Q: The target is the preprotein translocase subunit SecB-like protein from Saprospira grandis.

Target sequence: MKLKLSKTIAPEFYLKHVPKATELVEAKLNLGFKQIYPSEQARRFDIQFHLNLLVPEGYELQVVYTAIFSTEEDIDEQFKTSDFPRVNAPAIAYPFLRAFVGQLSLNAGYKALLLPSINFTEFKQ

Starting nanobody: QVQLQESGGGLVQAGGSLRLSCAVSGSIDRFKIMDWYRQAPGKQRELVASLLGFDRTEYADSVKGRFTITRDNAKNTVYLQMNSLKPEDTAVYYCHAQGIYYNGGYRPLNYWGQGTQVTVSS

This is the structural model for those sequences.
Amino acid sequence: MKLKLSKTIAPEFYLKHVPKATELVEAKLNLGFKQIYPSEQARRFDIQFHLNLLVPEGYELQVVYTAIFSTEEDIDEQFKTSDFPRVNAPAIAYPFLRAFVGQLSLNAGYKALLLPSINFTEFKQ
Amino acid sequence: QVQLQESGGGLVQAGGSLRLSCAVSGSIDRFKIMDWYRQAPGKQRELVASLLGFDRTEYADSVKGRFTITRDNAKNTVYLQMNSLKPEDTAVYYCHAQGIYYNGGYRPLNYWGQGTQVTVSS
Repeated sequence: MKLKLSKTIAPEFYLKHVPKATELVEAKLNLGFKQIYPSEQARRFDIQFHLNLLVPEGYELQVVYTAIFSTEEDIDEQFKTSDFPRVNAPAIAYPFLRAFVGQLSLNAGYKALLLPSINFTEFKQ
Repeated sequence: QVQLQESGGGLVQAGGSLRLSCAVSGSIDRFKIMDWYRQAPGKQRELVASLLGFDRTEYADSVKGRFTITRDNAKNTVYLQMNSLKPEDTAVYYCHAQGIYYNGGYRPLNYWGQGTQVTVSS
């Protein structure tokens, strides 16, 4: 089955001053993601990232980032348990989150943040 | 190594309430997403409730308004309060924790509990 990334959107994010973060040697990252299967959308699923960063320049960044995928065929239960939504889709979408975070930090007047490389196969059981 | 232990399941009459607990054998703060899933006999495991970072919550449509997910960071425990229970809620309930923790190194975290049985009689 072929996946197409149709759109990315950051429906929520904030950056706020956290002076205590200047005590850090390096940024702290906490990231998770999940699959969303909207009702009545047989060929759509979303990967939603939830990111928190605490950055030594003295700020916190929180991002909700949604990557919208379309499929060539209807999504069934075998698809949902496959590597496509669990590994391939988050791997395709993650670089866009990285770029968004880098641009957001720069536009806020800080050094560009560079999120680490992630191997999404490590999230399988 | 992290362990998740569910408790609080059991037999309850329809319309009743139960509170499930998921005790984490480490700091709960390392996980960005804490979830409750359930699996009824002969069915696929399904997401019931998510606790996303900073106390954001999301629920399956079938449980909205009846179930509440919360956490207690001091006790490293996640709760699922289940009210107005229906026979359709009968399942094994699983706690799930995931995240990528980066503190000087990349740490993928993905853990499941053993499950607790909830049975709702009519």

A: All structures and binding outcomes discussed here are computed predictions, not experimental measurements.

Q: Numbering each chain sequentially, what does Y102W in the binder's CDR3 do?

A: It outperforms the starting design in silico and becomes the incumbent, the design that new mutations build on. Like tyrosine, Trp102 lies against target Leu29 and shares a backbone hydrogen bond with it, but it also reaches target Ala27 and Pro116. The larger ring probably covers this nonpolar patch better. Elsewhere, binder Gly53 gains a backbone hydrogen bond to target His50, and binder Phe54 meets target Glu12.

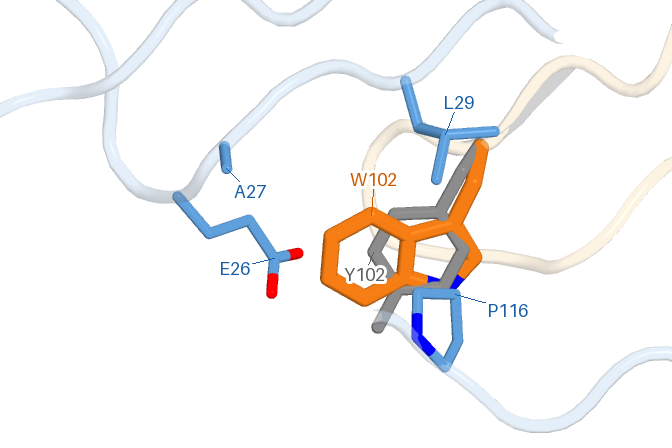
Y102W, with the old side chain in gray, the new one in orange, and target Glu26, Ala27, Leu29 and Pro116 in blue. Only one of the repeated predictions is pictured each time, with dashes for its possible hydrogen bonds; the text goes by what most predictions agree on, which may be fewer bonds.

Q: What about the same mutation next door, Y101W?

A: This design ranks lower, so Tyr101 stays. The tyrosine only grazes target Lys28 and Leu29. With tryptophan, the binder cannot be placed reliably, so there are no new contacts to explain the result.

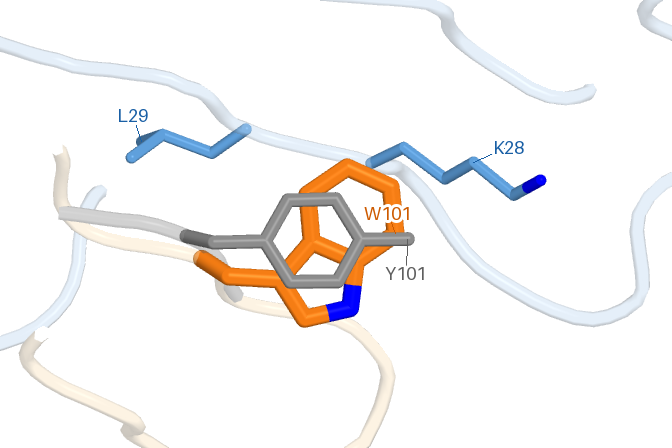
Y101W with target Lys28 and Leu29.

Q: How do F31L in CDR1 and Y106W in CDR3 fare together?

A: Predicted binding is stronger, and both join the incumbent. Binder Phe31 only brushes target Asn30, and its replacement makes no consistent contact. Tyr106 rests on target Ile118 and hydrogen-bonds to the backbone of Asn119. Trp106 bonds to the target's Ser117 backbone instead and spreads over its Leu29, Leu31, Pro116, Ile118 and Phe123.

Meanwhile, binder Asp29 loses its backbone hydrogen bond to target Asn30, and binder Lys32 leaves target Asn30 and Leu31. Wider hydrophobic coverage may outweigh those losses, but neither mutation can be credited separately.

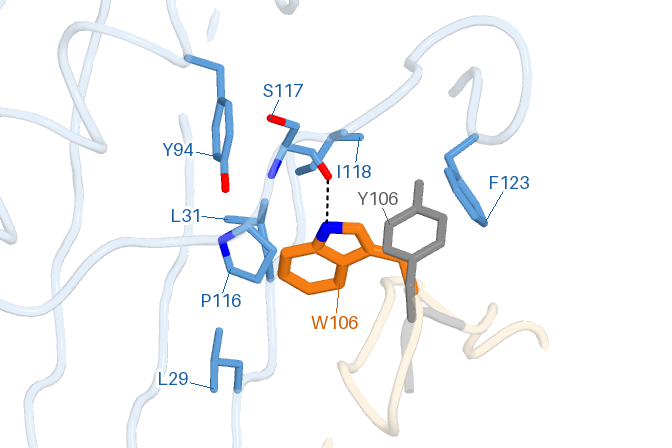
Y106W with target Leu29, Leu31, Tyr94, Pro116, Ser117, Ile118 and Phe123.

Q: What happens with K32M in CDR1?

A: The predicted effect is positive, and Met32 is carried forward. Lys32 sits against target Asn52, whereas methionine in this model makes only glancing contact with target Asn30. Removing a charge from the interface might help, but the contacts do not explain the gain.

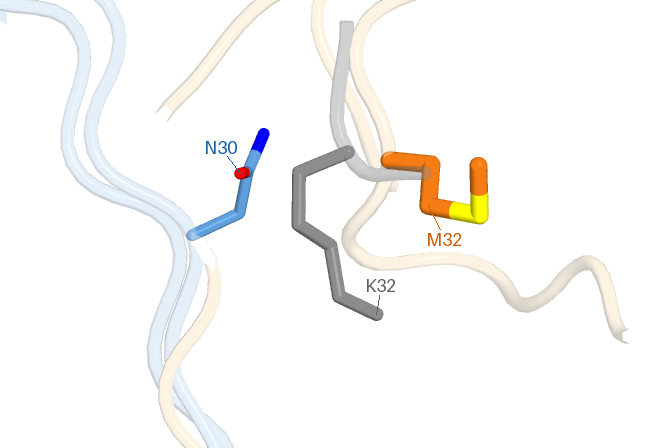
K32M near target Asn30, with the old binder laid onto the new pose.

Q: And L109I in CDR3?

A: It ranks higher and becomes the incumbent. Leu109 has no lasting contact with the target, and Ile109 only skims target Asn30. The benefit may be indirect, perhaps from a beta-branched side chain steadying the loop.

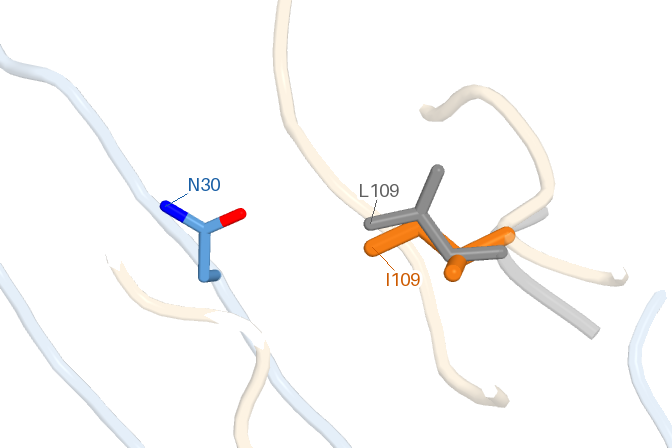
L109I with target Asn30.

Q: In CDR2, what does F54I do?

A: It underperforms in silico, and Phe54 remains. The phenylalanine covers two target strands, touching Glu12, Phe13 and Tyr14 on one and Gln62, Val63 and Val64 on the other. Isoleucine keeps only Glu12, Tyr14 and Gln62, suggesting that it cannot match the flat ring's reach. Binder Arg30 gains a backbone hydrogen bond to target Asn30, but binder Asp55 comes near target Glu12, where like charges may repel.

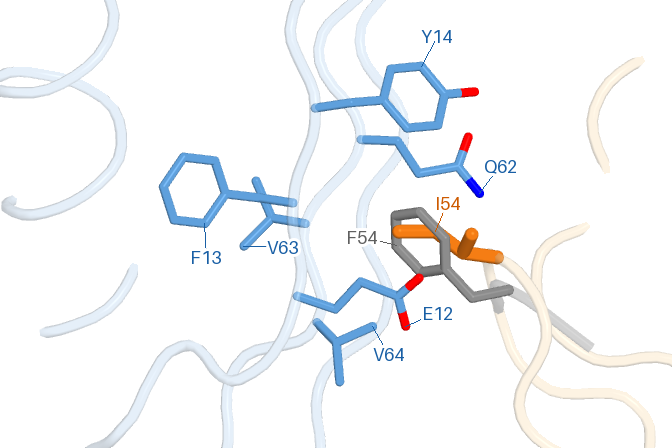
F54I with target Glu12, Phe13, Tyr14, Gln62, Val63 and Val64.

Q: How does G99S in CDR3 compare with the incumbent?

A: It is expected to be a much weaker binder and is dropped. Gly99 lightly touches target Leu31, Gly32 and Gln125, and serine just as lightly touches target Asn30 and Leu31. Binder Arg56 also gains contact with target His50. These shifts hardly account for so large a fall, so the loop may need glycine's small size or backbone freedom.

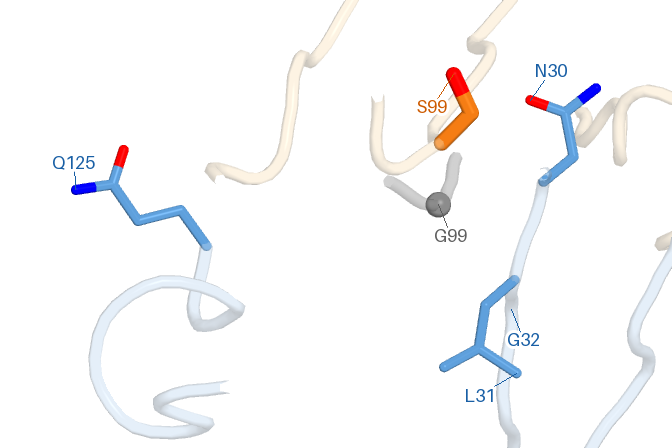
G99S with target Asn30, Leu31, Gly32 and Gln125.

Q: What about R30N in CDR1?

A: The predicted effect is strongly negative, so Arg30 stays. Arginine lies along target Asn52 and forms a salt bridge with target Glu60. The short, neutral asparagine does neither and only grazes the target's own Asn30. The lost reach and charge are the likely cause.

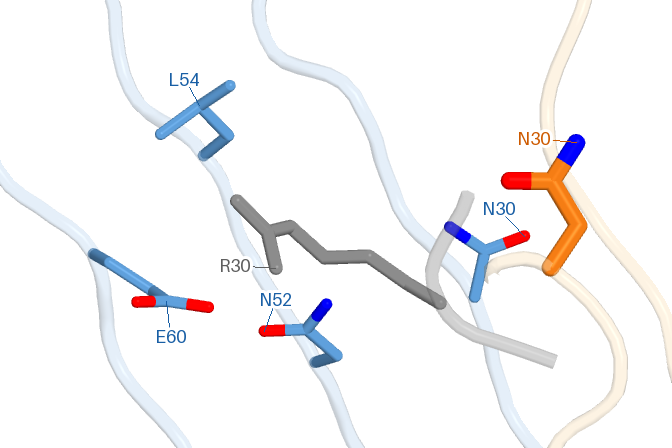
R30N with target Asn30, Asn52, Leu54 and Glu60.

Q: What if G99S is combined with Y101F in CDR3?

A: The pair ranks far lower, and neither is kept. Ser99 again trades faint contacts with target Gly32 and Gln125 for one with Asn30. Tyr101 brushes target Leu29 and Asn30, while Phe101 brushes only Leu29. Binder Gln98 gains contact with target Phe123, and binder Ser50 loses its hydrogen bond to target Lys34. G99S alone could account for the fall, leaving the effect of Y101F unclear.

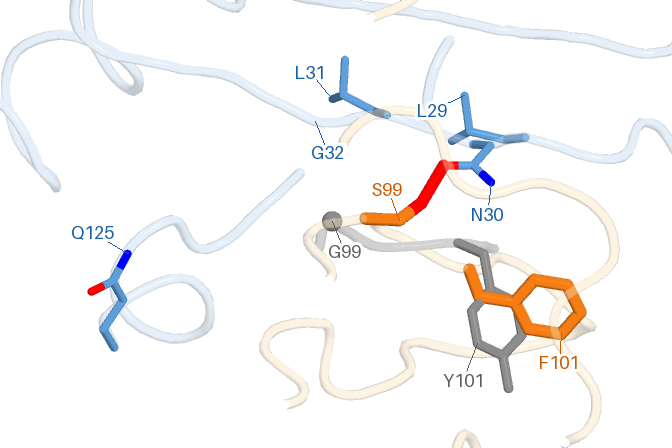
G99S and Y101F with target Leu29, Asn30, Leu31, Gly32 and Gln125.

Q: And M32L with I33E, both in CDR1?

A: Predicted binding is much weaker, and the incumbent stands. In the incumbent's model, Met32 now nestles among target Asn30, His50, Leu51, Asn52 and Gln62, while Ile33 covers target Gly32, Phe33 and Lys34. The variant has no trustworthy bound arrangement. Burying a glutamate could be costly, and branched leucine might fit less well than flexible methionine, but their effects cannot be separated.

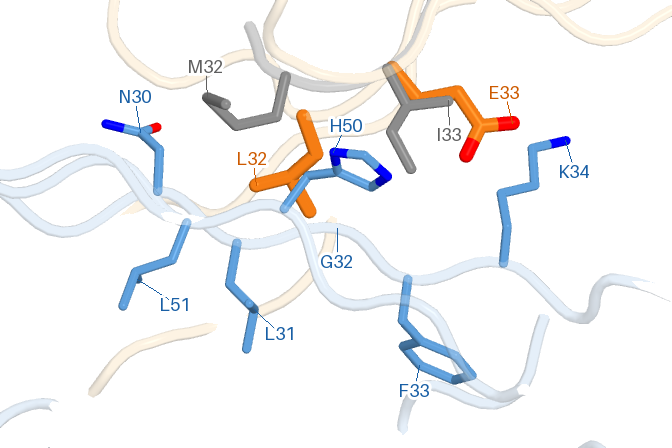
M32L and I33E laid onto the earlier design's pose, with target Asn30 through Lys34, His50 and Leu51.

Q: What does F54Y do in CDR2?

A: It underperforms by a wide margin in silico and is set aside. Of the broad target patch under Phe54, tyrosine retains only a faint contact with Gln62. Its hydroxyl probably finds no room or no suitable partner. Together with F54I, this suggests a site that suits an unsubstituted aromatic ring.

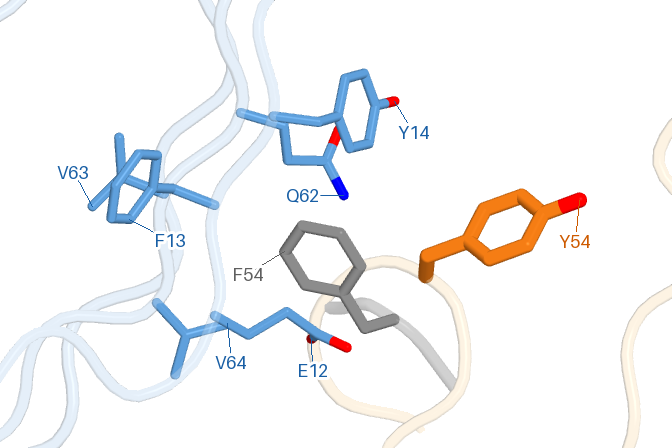
F54Y with target Glu12 through Tyr14 and Gln62 through Val64.

Q: How does R30Y in CDR1 fare?

A: This design ranks far below the incumbent, which keeps Arg30. Tyrosine settles against target Asn30, giving up arginine's contact with target Asn52 and its salt bridge to Glu60. Binder Ile33 gains contact with target His50, but the new packing apparently cannot replace the charge pair.

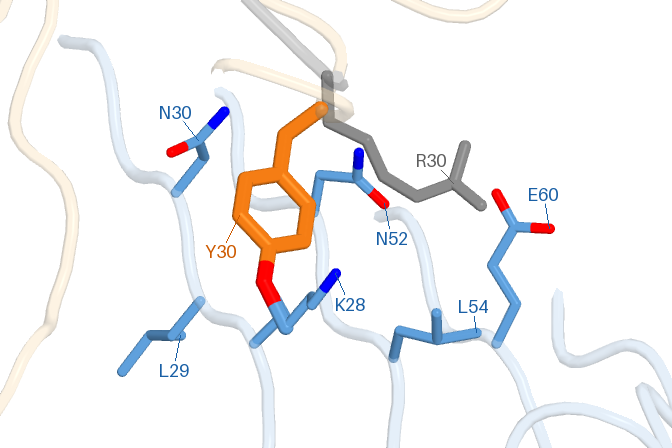
R30Y with target Lys28, Leu29, Asn30, Asn52, Leu54 and Glu60.

Q: What comes of I100S in CDR3?

A: The design is expected to be a far weaker binder, so Ile100 is retained. Both residues make a backbone-to-backbone hydrogen bond with target Leu31 and touch target Phe123, but serine loses isoleucine's packing against target Leu31 and Ile118. Since the backbone bond survives, the cost probably comes from leaving a hydrophobic site underfilled.

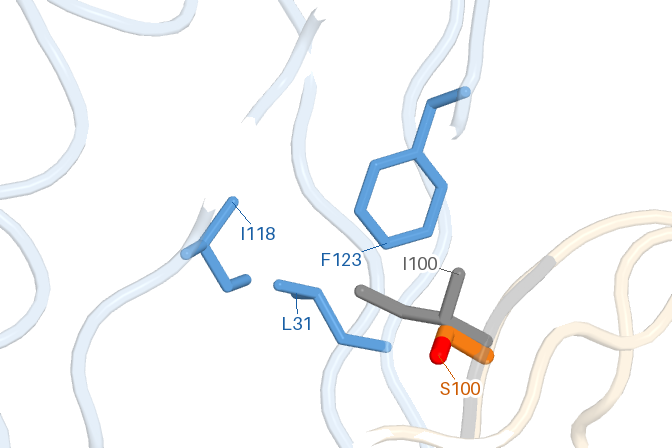
I100S with target Leu31, Ile118 and Phe123.

Q: And G53L in CDR2?

A: Predicted binding is essentially unchanged, and the incumbent keeps Gly53. Leucine preserves glycine's backbone hydrogen bond to target His50 and adds packing against target His50, Leu51, Gln62 and Val64. There seems to be room for a side chain, though the contacts do not show why filling it brings no gain.

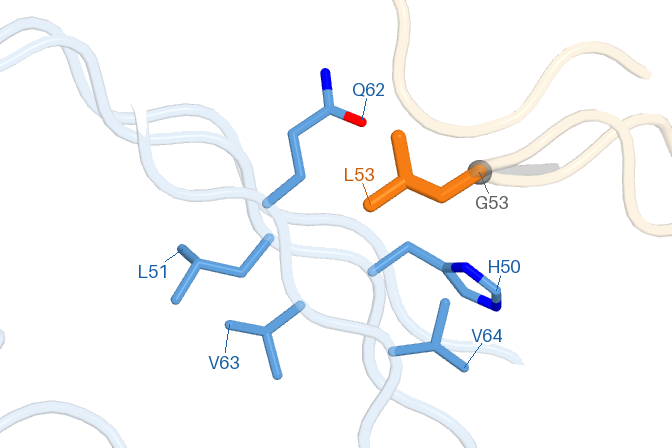
G53L with target His50, Leu51, Gln62, Val63 and Val64.

Q: What about W102Y, which restores the starting residue in CDR3?

A: The predicted effect is negative, so Trp102 stays. Here both rings touch target Leu29 and Pro116, and both residues keep the backbone bond to Leu29, so the contacts do not distinguish them. The result agrees with Y102W, and tryptophan's larger surface remains a plausible reason.

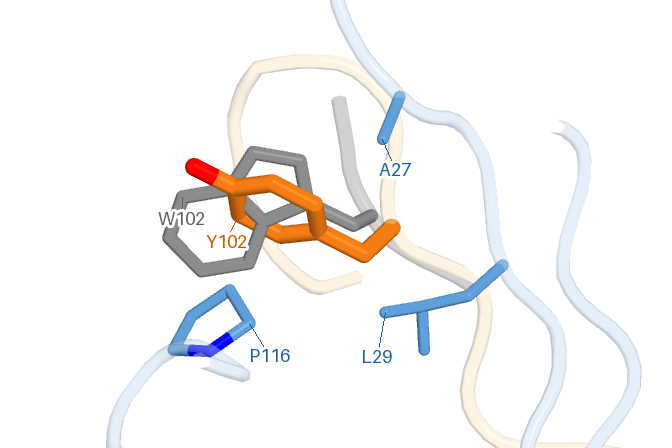
W102Y with target Ala27, Leu29 and Pro116.

Q: How does R30M in CDR1 compare?

A: It ranks much lower and is not adopted. Methionine keeps the contact with target Asn52 and adds target Lys28 and Asn30, but it cannot form the salt bridge with Glu60. Asparagine, tyrosine and methionine all share that loss, which points to arginine's charge as the important feature.

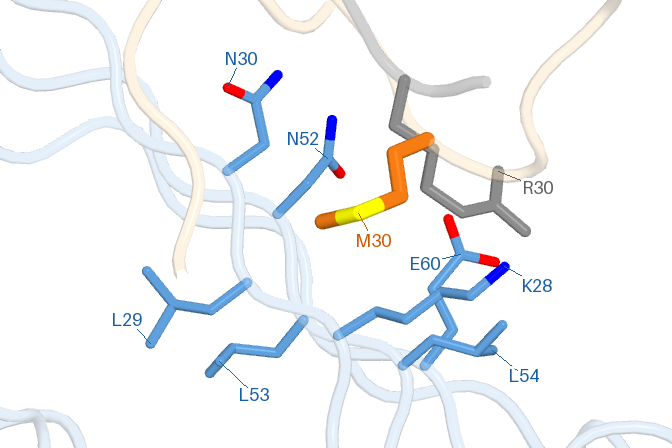
R30M with target Lys28 through Asn30, Asn52 through Leu54, and Glu60.

Q: What does G53D do in CDR2?

A: Predicted binding is far weaker, and Gly53 remains. Aspartate keeps the backbone hydrogen bond to target His50, adds a side-chain bond to it, and presses against target His50 and Gln62. Binder Met32, however, loses contact with target Leu51. Because leucine is tolerated here, size alone is an unlikely cause, and partly burying a negative charge may cost more than the new bond repays.

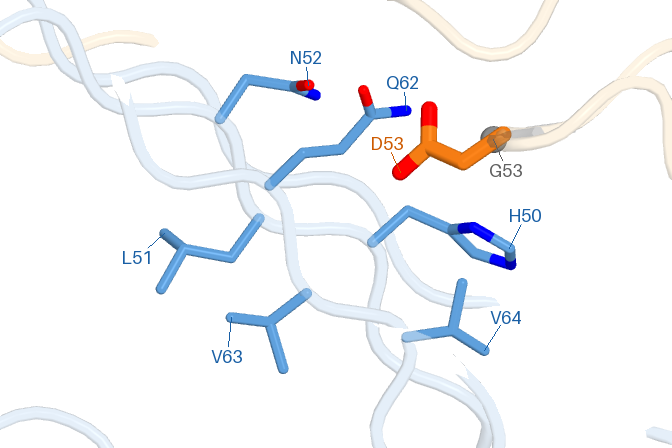
G53D with target His50 through Asn52 and Gln62 through Val64.

Q: Which design ranks highest overall?

A: The incumbent carrying F31L, K32M, Y102W, Y106W and L109I does. It is expected to be a much stronger binder than the starting nanobody, and its interface is predicted with confidence.

Final sequence: QVQLQESGGGLVQAGGSLRLSCAVSGSIDRLMIMDWYRQAPGKQRELVASLLGFDRTEYADSVKGRFTITRDNAKNTVYLQMNSLKPEDTAVYYCHAQGIYWNGGWRPINYWGQGTQVTVSS

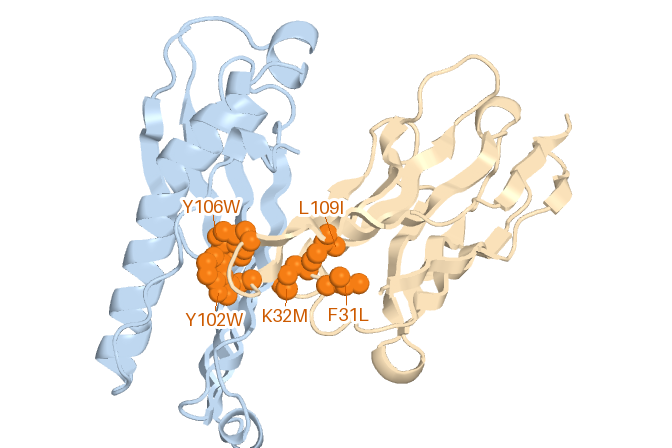
The whole final complex, with the target in pale blue, the binder in pale orange, and side chains that differ from the start as orange spheres.

Q: What does this target want from a binder?

A: In CDR3, the predictions favor large hydrophobic side chains. Ile100, Trp102 and Trp106 together cover target Leu29, Leu31, Pro116, Ile118 and Phe123, while the backbones at binder positions 100 and 102 pair with a target strand. Glycine is preferred at 99 and isoleucine at 109, despite little direct contact.

In CDR1 and CDR2, they favor nonpolar Met32 and Ile33 against the target's strands, and the plain ring of Phe54 across the patch around target Tyr14 and Val64. Charge pairs accompany this packing. Binder Arg30 with target Glu60 is the best supported, while binder Asp35 with target Lys34 and binder Arg56 with target Glu12 are modelled but not probed by mutation.

The predictions argue against a neutral residue at binder position 30, aspartate at 53, isoleucine or tyrosine at 54, serine at 99 or 100, tryptophan at 101, and M32L combined with I33E.